# Fitting a nanobody to a plant ubiquitin-like domain

An aspartate sits in a loop of the target, a ubiquitin-like domain-containing protein from flowering plants, with other acidic residues and a short helix nearby. Our binder is a nanobody directed at this patch. The complexes are computer models, so structures and binding outcomes alike are predictions rather than measurements.

Target sequence: MATTTTATGSSSSDQTTENASSSLTEEELTLTVKWSGKEYTVRVCGDDSVGELKRRICELTNVLPKRQKLLYPKVGPKLSDESLLLSAIPLKSSLKMTMVG

Starting nanobody: EVQLVESGGGLVQPGGSLRLSCAASGRTDNIRVMGWFRQAPGKGRELVASISIRKGNTYYPDSVEGRFTISRDNAKRMVYLQMNSLRAEDTAVYYCAANEGGRKYFGYNYWGQGTQVTVSS

Here is the predicted structure of the unmutated complex.
């Protein structure tokens, strides 16, 4: 019998800028996040949550998810609901997301 | 191409329950998220539940959390919305919708025709 399960939340152990793979899967979208005069690249899928997006941004910027204020064209402050799945947000790679804070 | 067909709407009294079904057909292999939206007369379309097809993670807005439950049966290509403790403000046309992966943008790409839910005493 396996000693301990490690099947809880795969995203917690792999929260780097991940998928440094040279090709994107068909289900991923690459986002550019602007903060403090720099740009950061984050890969997301439509079934990732806003919370997961914030955790990935935290790994790149050291800004805690609760301190992140994410702005995206035509979406307003809807990115505050961390359980929302990203498929509900009209994200596209040609538009940049801005973090304030 | 994906087609979505809703069923299960109807007239129910406050406090009652309904179960909506959404059957997906066509090329469903790339569907990542399915959701239920509702639209009351004169109002915008509101997401009331969504589920990741592969992960099972769910989302509910505060207005329905604790009362509505989304579920999936991937083998049958079905998604369900169990609606309990219904209130008059839940009266709306309910739409099933699906997000397809592999696009240059996110959004719900496919929509059903809608099913009417009416909650009235």
């Amino acid at each position: 019998m396996a000693t301990t399960t490690t099947a809880t939340g795969s995203s917690s152990s792999d929260q780097t800028t991940e998928n440094a793979s040279s090709s994107l899967t068909e289900e991923e979208l690459t986002l550019t996040v602007k903060w403090s005069g720099k740009e950061y690249t984050v890969r997301v899928c439509g079934d990732d949550s806003v919370g997961e997006l914030k955790r990935r941004i935290c790994e790149l910027t050291n800004v805690l998810p609760k301190r992140q204020k994410l702005l995206y064209p035509k979406v307003g402050p809807k990115l505050s609901d961390e359980s929302l799945l990203l498929s509900a947000i009209p994200l596209k790679s040609s538009l940049k997301m801005t973090m304030v804070g | 191409e994906v087609q979505l067909v809703e069923s299960g709407g109807g007239l129910v009294q406050p406090g009652g329950s309904l179960r909506l079904s959404c059957a997906a057909s066509g090329r469903t292999d790339n569907i990542r998220v399915m959701g239920w939206f509702r639209q009351a007369p004169g109002k915008g379309r509101e997401l009331v539940a969504s589920i990741s097809i592969r992960k099972g993670n769910t989302y509910y807005p505060d207005s329905v959390e604790g009362r509505f439950t989304i579920s999936r049966d991937n083998a049958k290509r079905m998604v369900y919305l169990q609606m309990n403790s219904l209130r008059a403000e839940d009266t709306a046309v309910y739409y099933c919708a699906a997000n397809e992966g592999g696009r240059k943008y996110f959004g719900y790409n496919y929509w059903g025709q809608g099913t009417q839910v009416t909650v009235s005493s």

Numbering is sequential along each chain, with no antibody scheme. Initially, the binder's CDR1 and CDR2 surround that aspartate, target Asp47, while CDR3 lies against target Leu29 and the stretch from Leu86 to Lys92. Each candidate is compared with the parent, the best design so far.

## N99L, K104E and G107E

What happens when these CDR3 positions change together? Binder Asn99 rests on target Ser87, Gly107 shares a backbone hydrogen bond with that serine, and Lys104 grazes target Leu29 and residues 91–93.

The predicted effect is strongly negative. The model cannot place this candidate reliably, and no single mutation can be blamed.

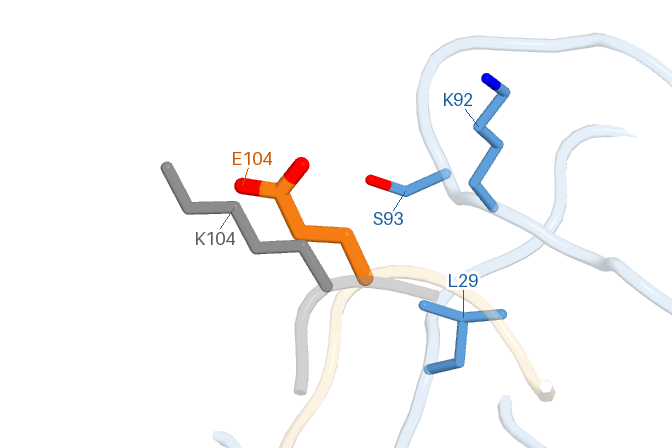
K104E overlaid on the parent's pose near target Leu29, Lys92 and Ser93, with the old side chain gray, the new one orange and target residues blue. Here and below, any dashes link polar atoms that lie close in one sampled model; the text counts only contacts that most of the models share.

## Y105F

Binder Tyr105 lies against target Lys92. Does its hydroxyl matter?

Removing it is predicted to be neutral. Phenylalanine keeps the contact, suggesting that the hydroxyl adds little.

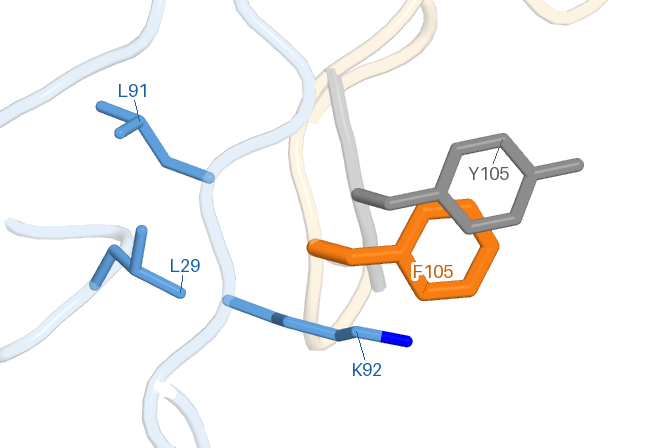
Y105F beside target Leu29, Leu91 and Lys92.

## G102E

Binder Gly102, in CDR3, only brushes target Glu26 and Glu27. How does glutamate fare here?

It ranks worse. It hardly reaches Glu27, and binder Arg54 stops packing on target Asp47. Charge repulsion or lost loop flexibility could be responsible.

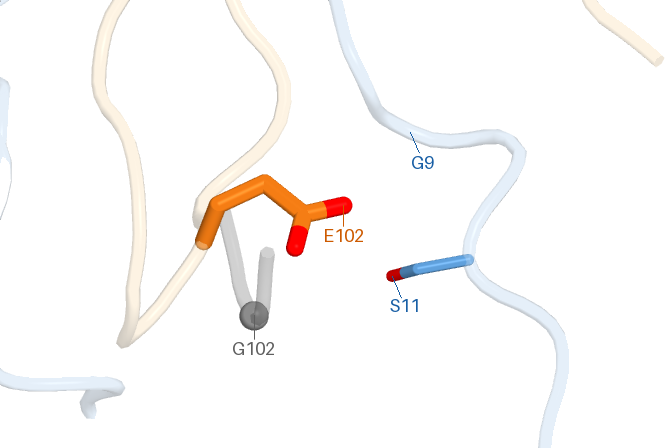
G102E with target Gly9 and Ser11, the parent overlaid on the new pose.

## K55N

In CDR2, Lys55 leans on target Asp47 and forms a salt bridge with Asp48. Can asparagine stand in?

The swap is predicted to be deleterious. Asn55 only skims Asp47, the bridge disappears, and binder Arg54 loses its packing on Asp47. This acidic loop probably favors lysine's reach and charge.

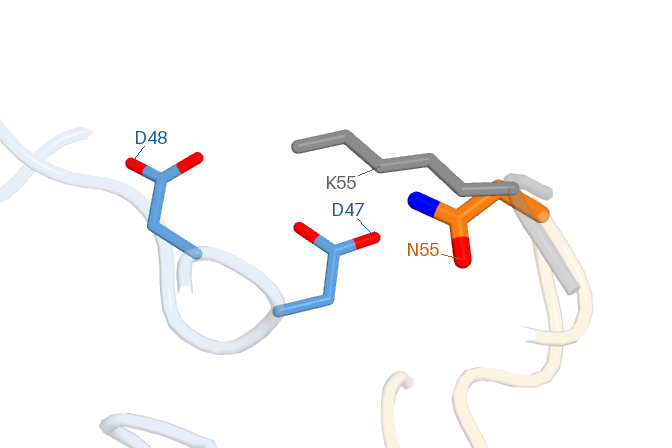
K55N beside target Asp47 and Asp48.

## N30Q

Asn30, in CDR1, has no lasting contact with the target. What does a longer amide do?

The ranking hardly moves. Gln30 hydrogen-bonds to target Thr25, including its backbone, but such peripheral bonds may be worth little more than bonds to water.

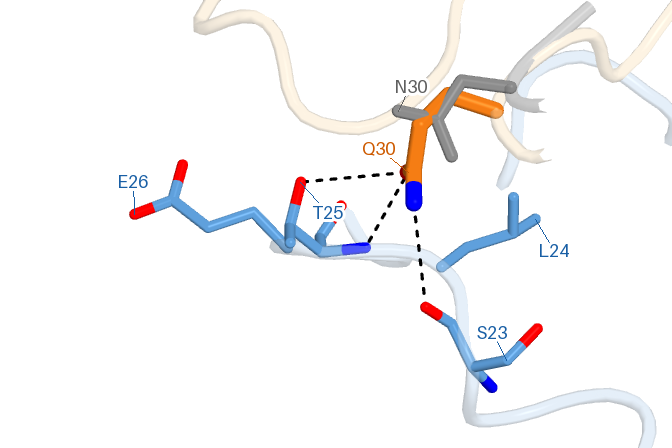
N30Q near target Ser23, Leu24, Thr25 and Glu26.

## G107E

Binder Gly107 hydrogen-bonds to target Ser87, backbone to backbone. What does glutamate do here on its own?

The predicted effect is neutral, although only a faint contact with Ser87 remains. The bond seems dispensable, and the earlier triple mutant's decline likely involves N99L, K104E or the combination.

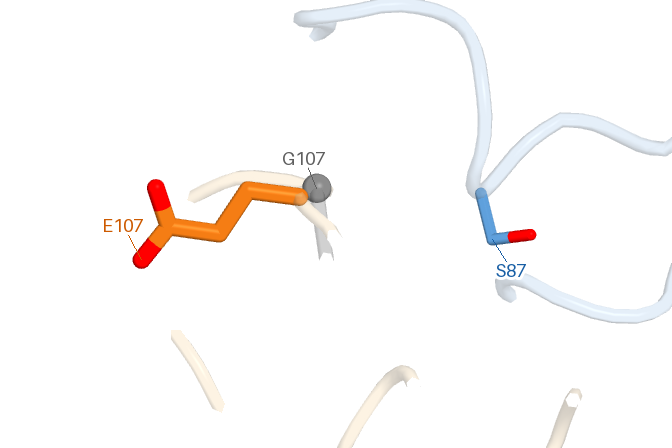
G107E beside target Ser87.

## Y108K

Tyr108, in CDR3, covers Ala88 in the target's helix. What if lysine replaces the ring?

The candidate ranks level with the parent. Lys108 finds no steady partner, so the Ala88 contact appears minor at this stage.

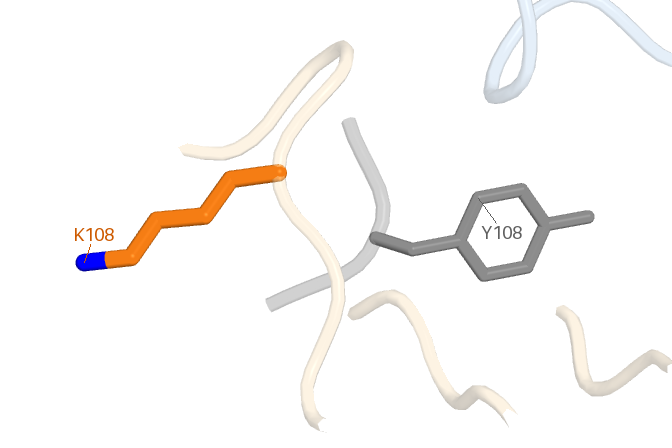
Y108K with the parent overlaid on the new pose and no target residue near enough to draw.

## S52R

Ser52, in CDR2, sits against target Asp47 and hydrogen-bonds to it. How does arginine compare?

It is far inferior by the score, and no dependable pose emerges. Despite its complementary charge, arginine is probably too large for the space serine occupies.

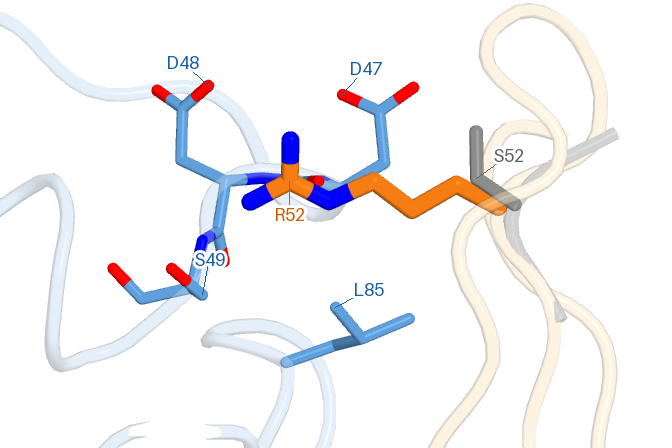
S52R overlaid on the parent's pose near target Asp47, Asp48, Ser49 and Leu85.

## Y108F

Binder Tyr108 rests on target Ala88. What changes without its hydroxyl?

The mutation is predicted to be neutral. Phe108 still covers Ala88, though the pose shifts and binder Arg32 loses its salt bridge to target Glu27. The starting design remains the parent.

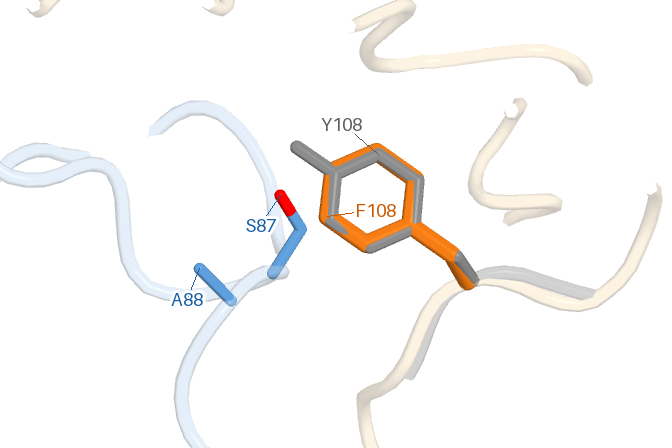
Y108F near target Ser87 and Ala88, the parent overlaid on the new pose.

## F106L

Phe106, in CDR3, nestles among target Leu29, Val44, Cys45, Gly46, Leu86, Ser87 and Leu91, and forms a backbone hydrogen bond with Leu91. How does leucine suit this pocket?

The predicted effect is positive, and this candidate becomes the parent. Leu106 gives up Val44 and Ser87 but keeps the rest, including the backbone bond. Binder Arg32 now packs on target Asp47, and Tyr108 hydrogen-bonds to target Ser87 as Gly107 lets go. A smaller hydrophobic side chain may let the loop settle more comfortably.

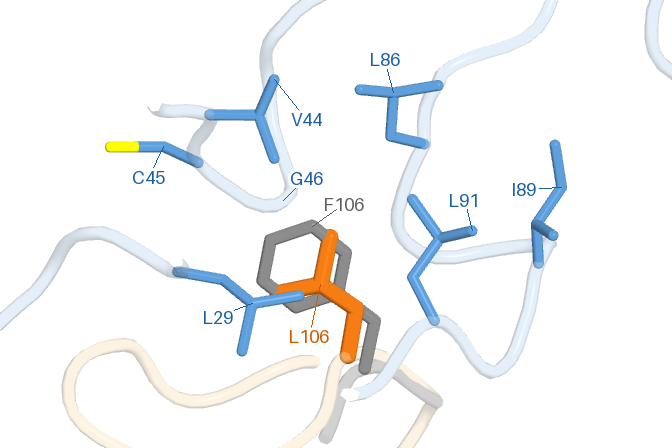
F106L among target Leu29, Val44, Cys45, Gly46, Leu86, Ile89 and Leu91.

## N99D

Binder Asn99 touches target Ser87. What follows if its amide becomes a carboxylate?

The candidate ranks better and is carried forward. Asp99 keeps the contact and hydrogen-bonds to Ser87, while Tyr108 loses its bond there. Binder Lys104 gains a backbone hydrogen bond with target Ser93. The carboxylate, a good acceptor, may help position CDR3.

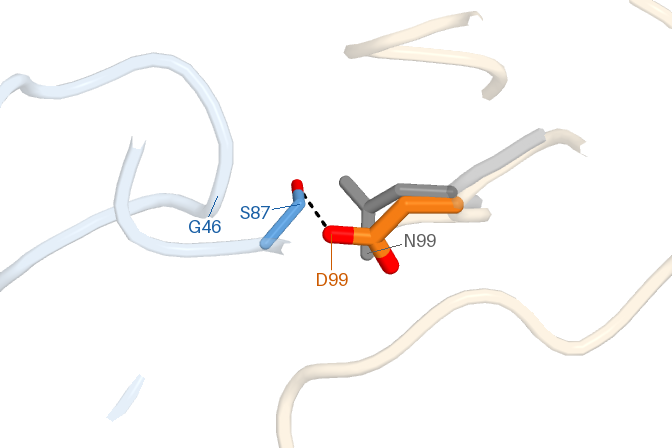
N99D near target Gly46 and Ser87.

## L106D

Binder Leu106 fills the pocket lined by target Leu29, Leu86 and Leu91. Can aspartate, similar in shape, take its place?

It is predicted to be highly deleterious. Asp106 leaves the pocket and merely grazes target Pro90. Binder Lys104 and Tyr105 lose their hold on target Ser93 and Lys92, and Ser52 no longer packs on target Asp47. Burying a charge among leucines is likely too costly.

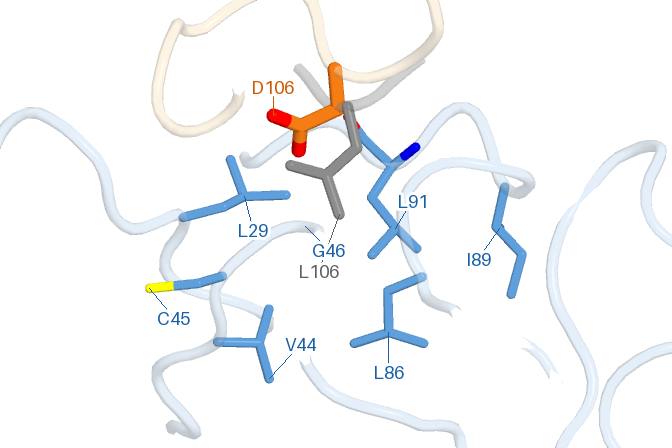
L106D with target Leu29, Val44, Cys45, Gly46, Leu86, Ile89 and Leu91.

## Y105E

Binder Tyr105 still lies along target Lys92. Does an opposite charge make a difference?

The score is essentially unchanged, so the parent stays. Glu105 packs on the lysine without forming a salt bridge, suggesting that this contact needs no ring.

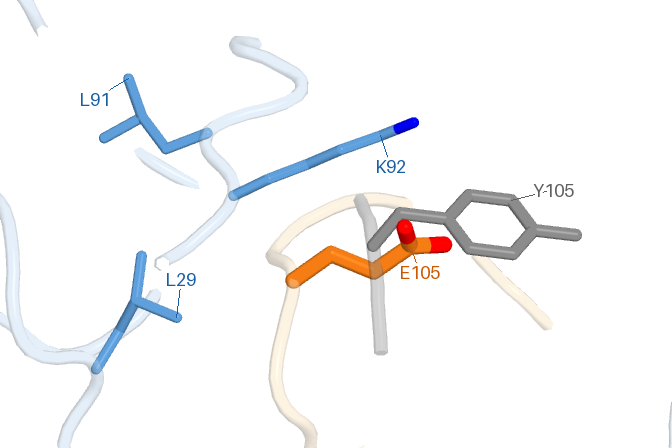
Y105E beside target Leu29, Leu91 and Lys92.

## D99S, G101A and Y105E

In CDR3, Asp99 hydrogen-bonds to target Ser87, Gly101 has no stable partner, and Tyr105 touches target Lys92. How do these mutations fare together?

The candidate is superior by the score and becomes the parent. Ser99 makes only slight contact with Ser87, to which Tyr108 bonds again. Ala101 and binder Arg103 now pack on target Glu27, Glu105 stays on Lys92, and Leu106 loses target Cys45. Y105E alone was neutral, which points toward the other mutations or their combination, but neither is tested separately.

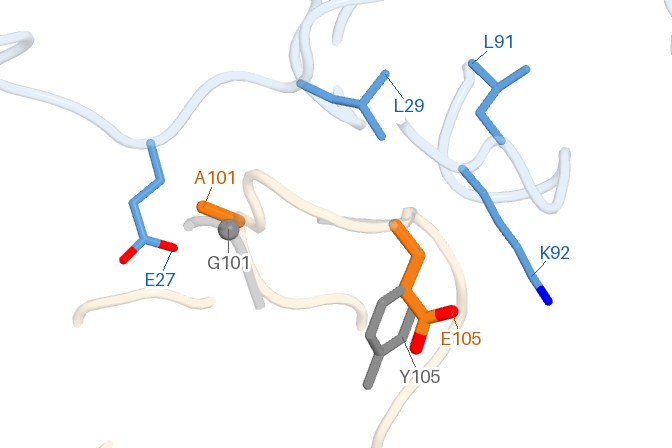
Y105E and G101A near target Glu27, Leu29, Leu91 and Lys92.

## E105W

Binder Glu105 rests on target Lys92. What does tryptophan make of this spot?

The predicted effect is negative. Trp105 keeps the contact, and binder Arg32 and Arg54 gain salt bridges to target Glu27, while Arg103 loses its packing there. Since smaller rings were tolerated earlier, bulk may disturb the loop, but the contacts offer no clear explanation.

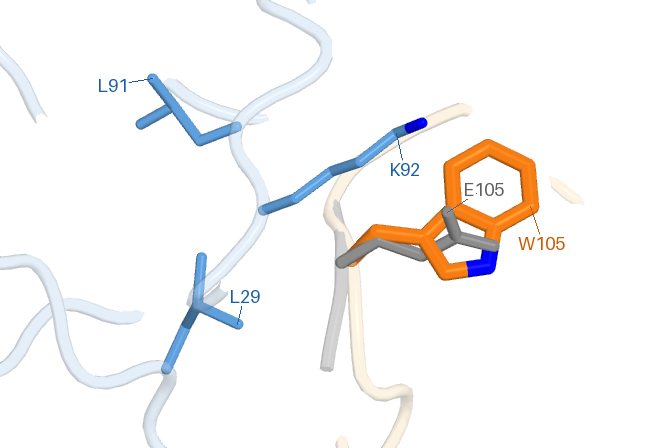
E105W beside target Leu29, Leu91 and Lys92.

## S50K

Ser50, in CDR2, lightly touches target Leu85. What happens with lysine?

The candidate ranks far worse, with no trustworthy placement on the target. A long, charged side chain probably crowds the interface beside this leucine.

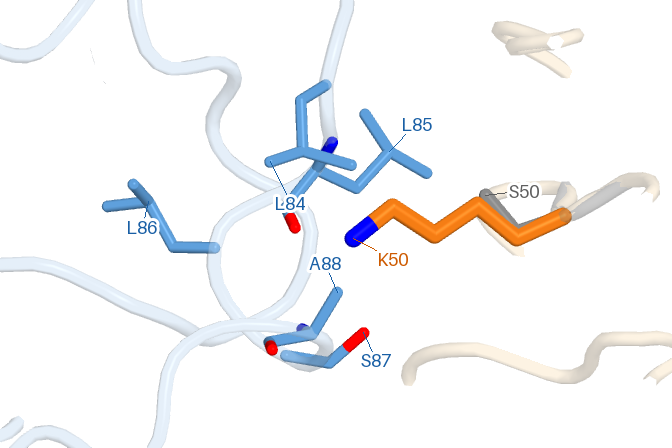
S50K overlaid on the parent's pose near target Leu84, Leu85, Leu86, Ser87 and Ala88.

## R54S, S99M and A101R

Binder Arg54 forms salt bridges with target Glu26 and Asp47, Ser99 brushes target Ser87, and Ala101 rests on target Glu27. What comes of moving the positive charge from CDR2 to CDR3 while enlarging position 99?

The set is predicted to be deleterious. Ser54 hydrogen-bonds to Asp47, Met99 packs on target Gly46 and Ser87, and both Arg101 and binder Arg32 form salt bridges with Glu27. However, binder Val33 loses target Leu85, Lys55 loses its bond to Asp47's backbone, and Arg103 leaves Glu27. These losses and Arg54's bridges may outweigh the gains, though the mutations cannot be separated.

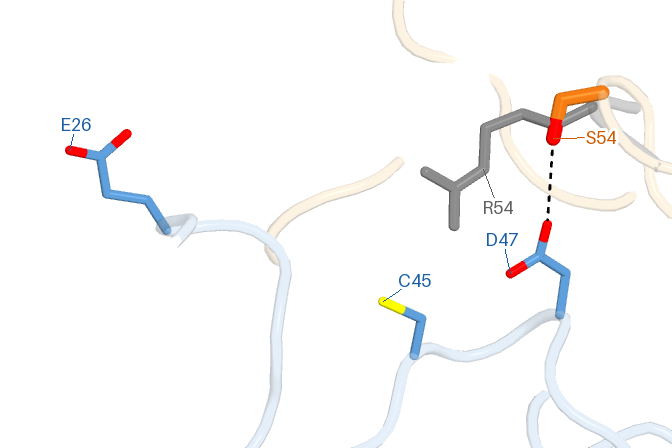
R54S near target Glu26, Cys45 and Asp47.

## What this target wants

The best design carries F106L, G101A, Y105E and serine at 99, reached through N99D and then D99S. It ranks far better than the start, with a confidently predicted interface.

Final nanobody: EVQLVESGGGLVQPGGSLRLSCAASGRTDNIRVMGWFRQAPGKGRELVASISIRKGNTYYPDSVEGRFTISRDNAKRMVYLQMNSLRAEDTAVYYCAASEAGRKELGYNYWGQGTQVTVSS

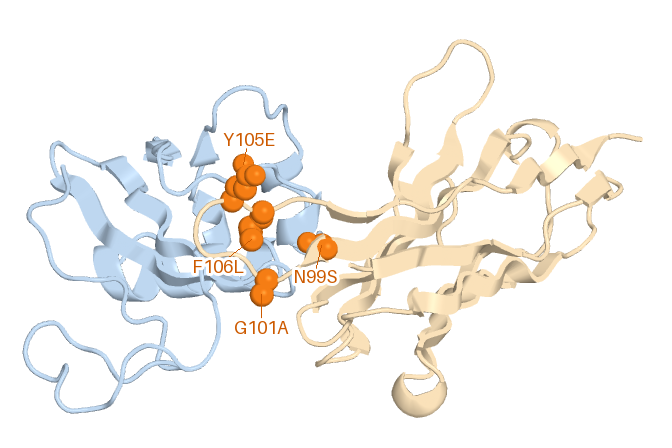
The final complex, with the target pale blue, the binder pale orange and side chains that differ from the start as orange spheres.

The predictions favor a hydrophobic anchor at binder position 106, preferably leucine, seated among target Leu29, Leu86 and Leu91. At the acidic loop, they favor small Ser52 bonded to target Asp47 and positive Lys55 reaching Asp48. Binder Arg32, Val33 and Arg54 also meet Asp47, and Tyr59 covers target Asp81, Ser83 and Leu84, though their individual contributions are untested.

In CDR3, the favored designs have a small polar residue at 99 near target Ser87, and the best pairs it with Ala101 against target Glu27. Position 105 accepts tyrosine, phenylalanine or glutamate, while 30, 107 and 108 tolerate the changes tried in the starting design.

The models argue against long, charged side chains at 50 and 52, acids at 102 and 106, asparagine at 55 and tryptophan at 105. They appear to reward fit around the pocket and Asp47 more than simply adding hydrogen bonds or salt bridges.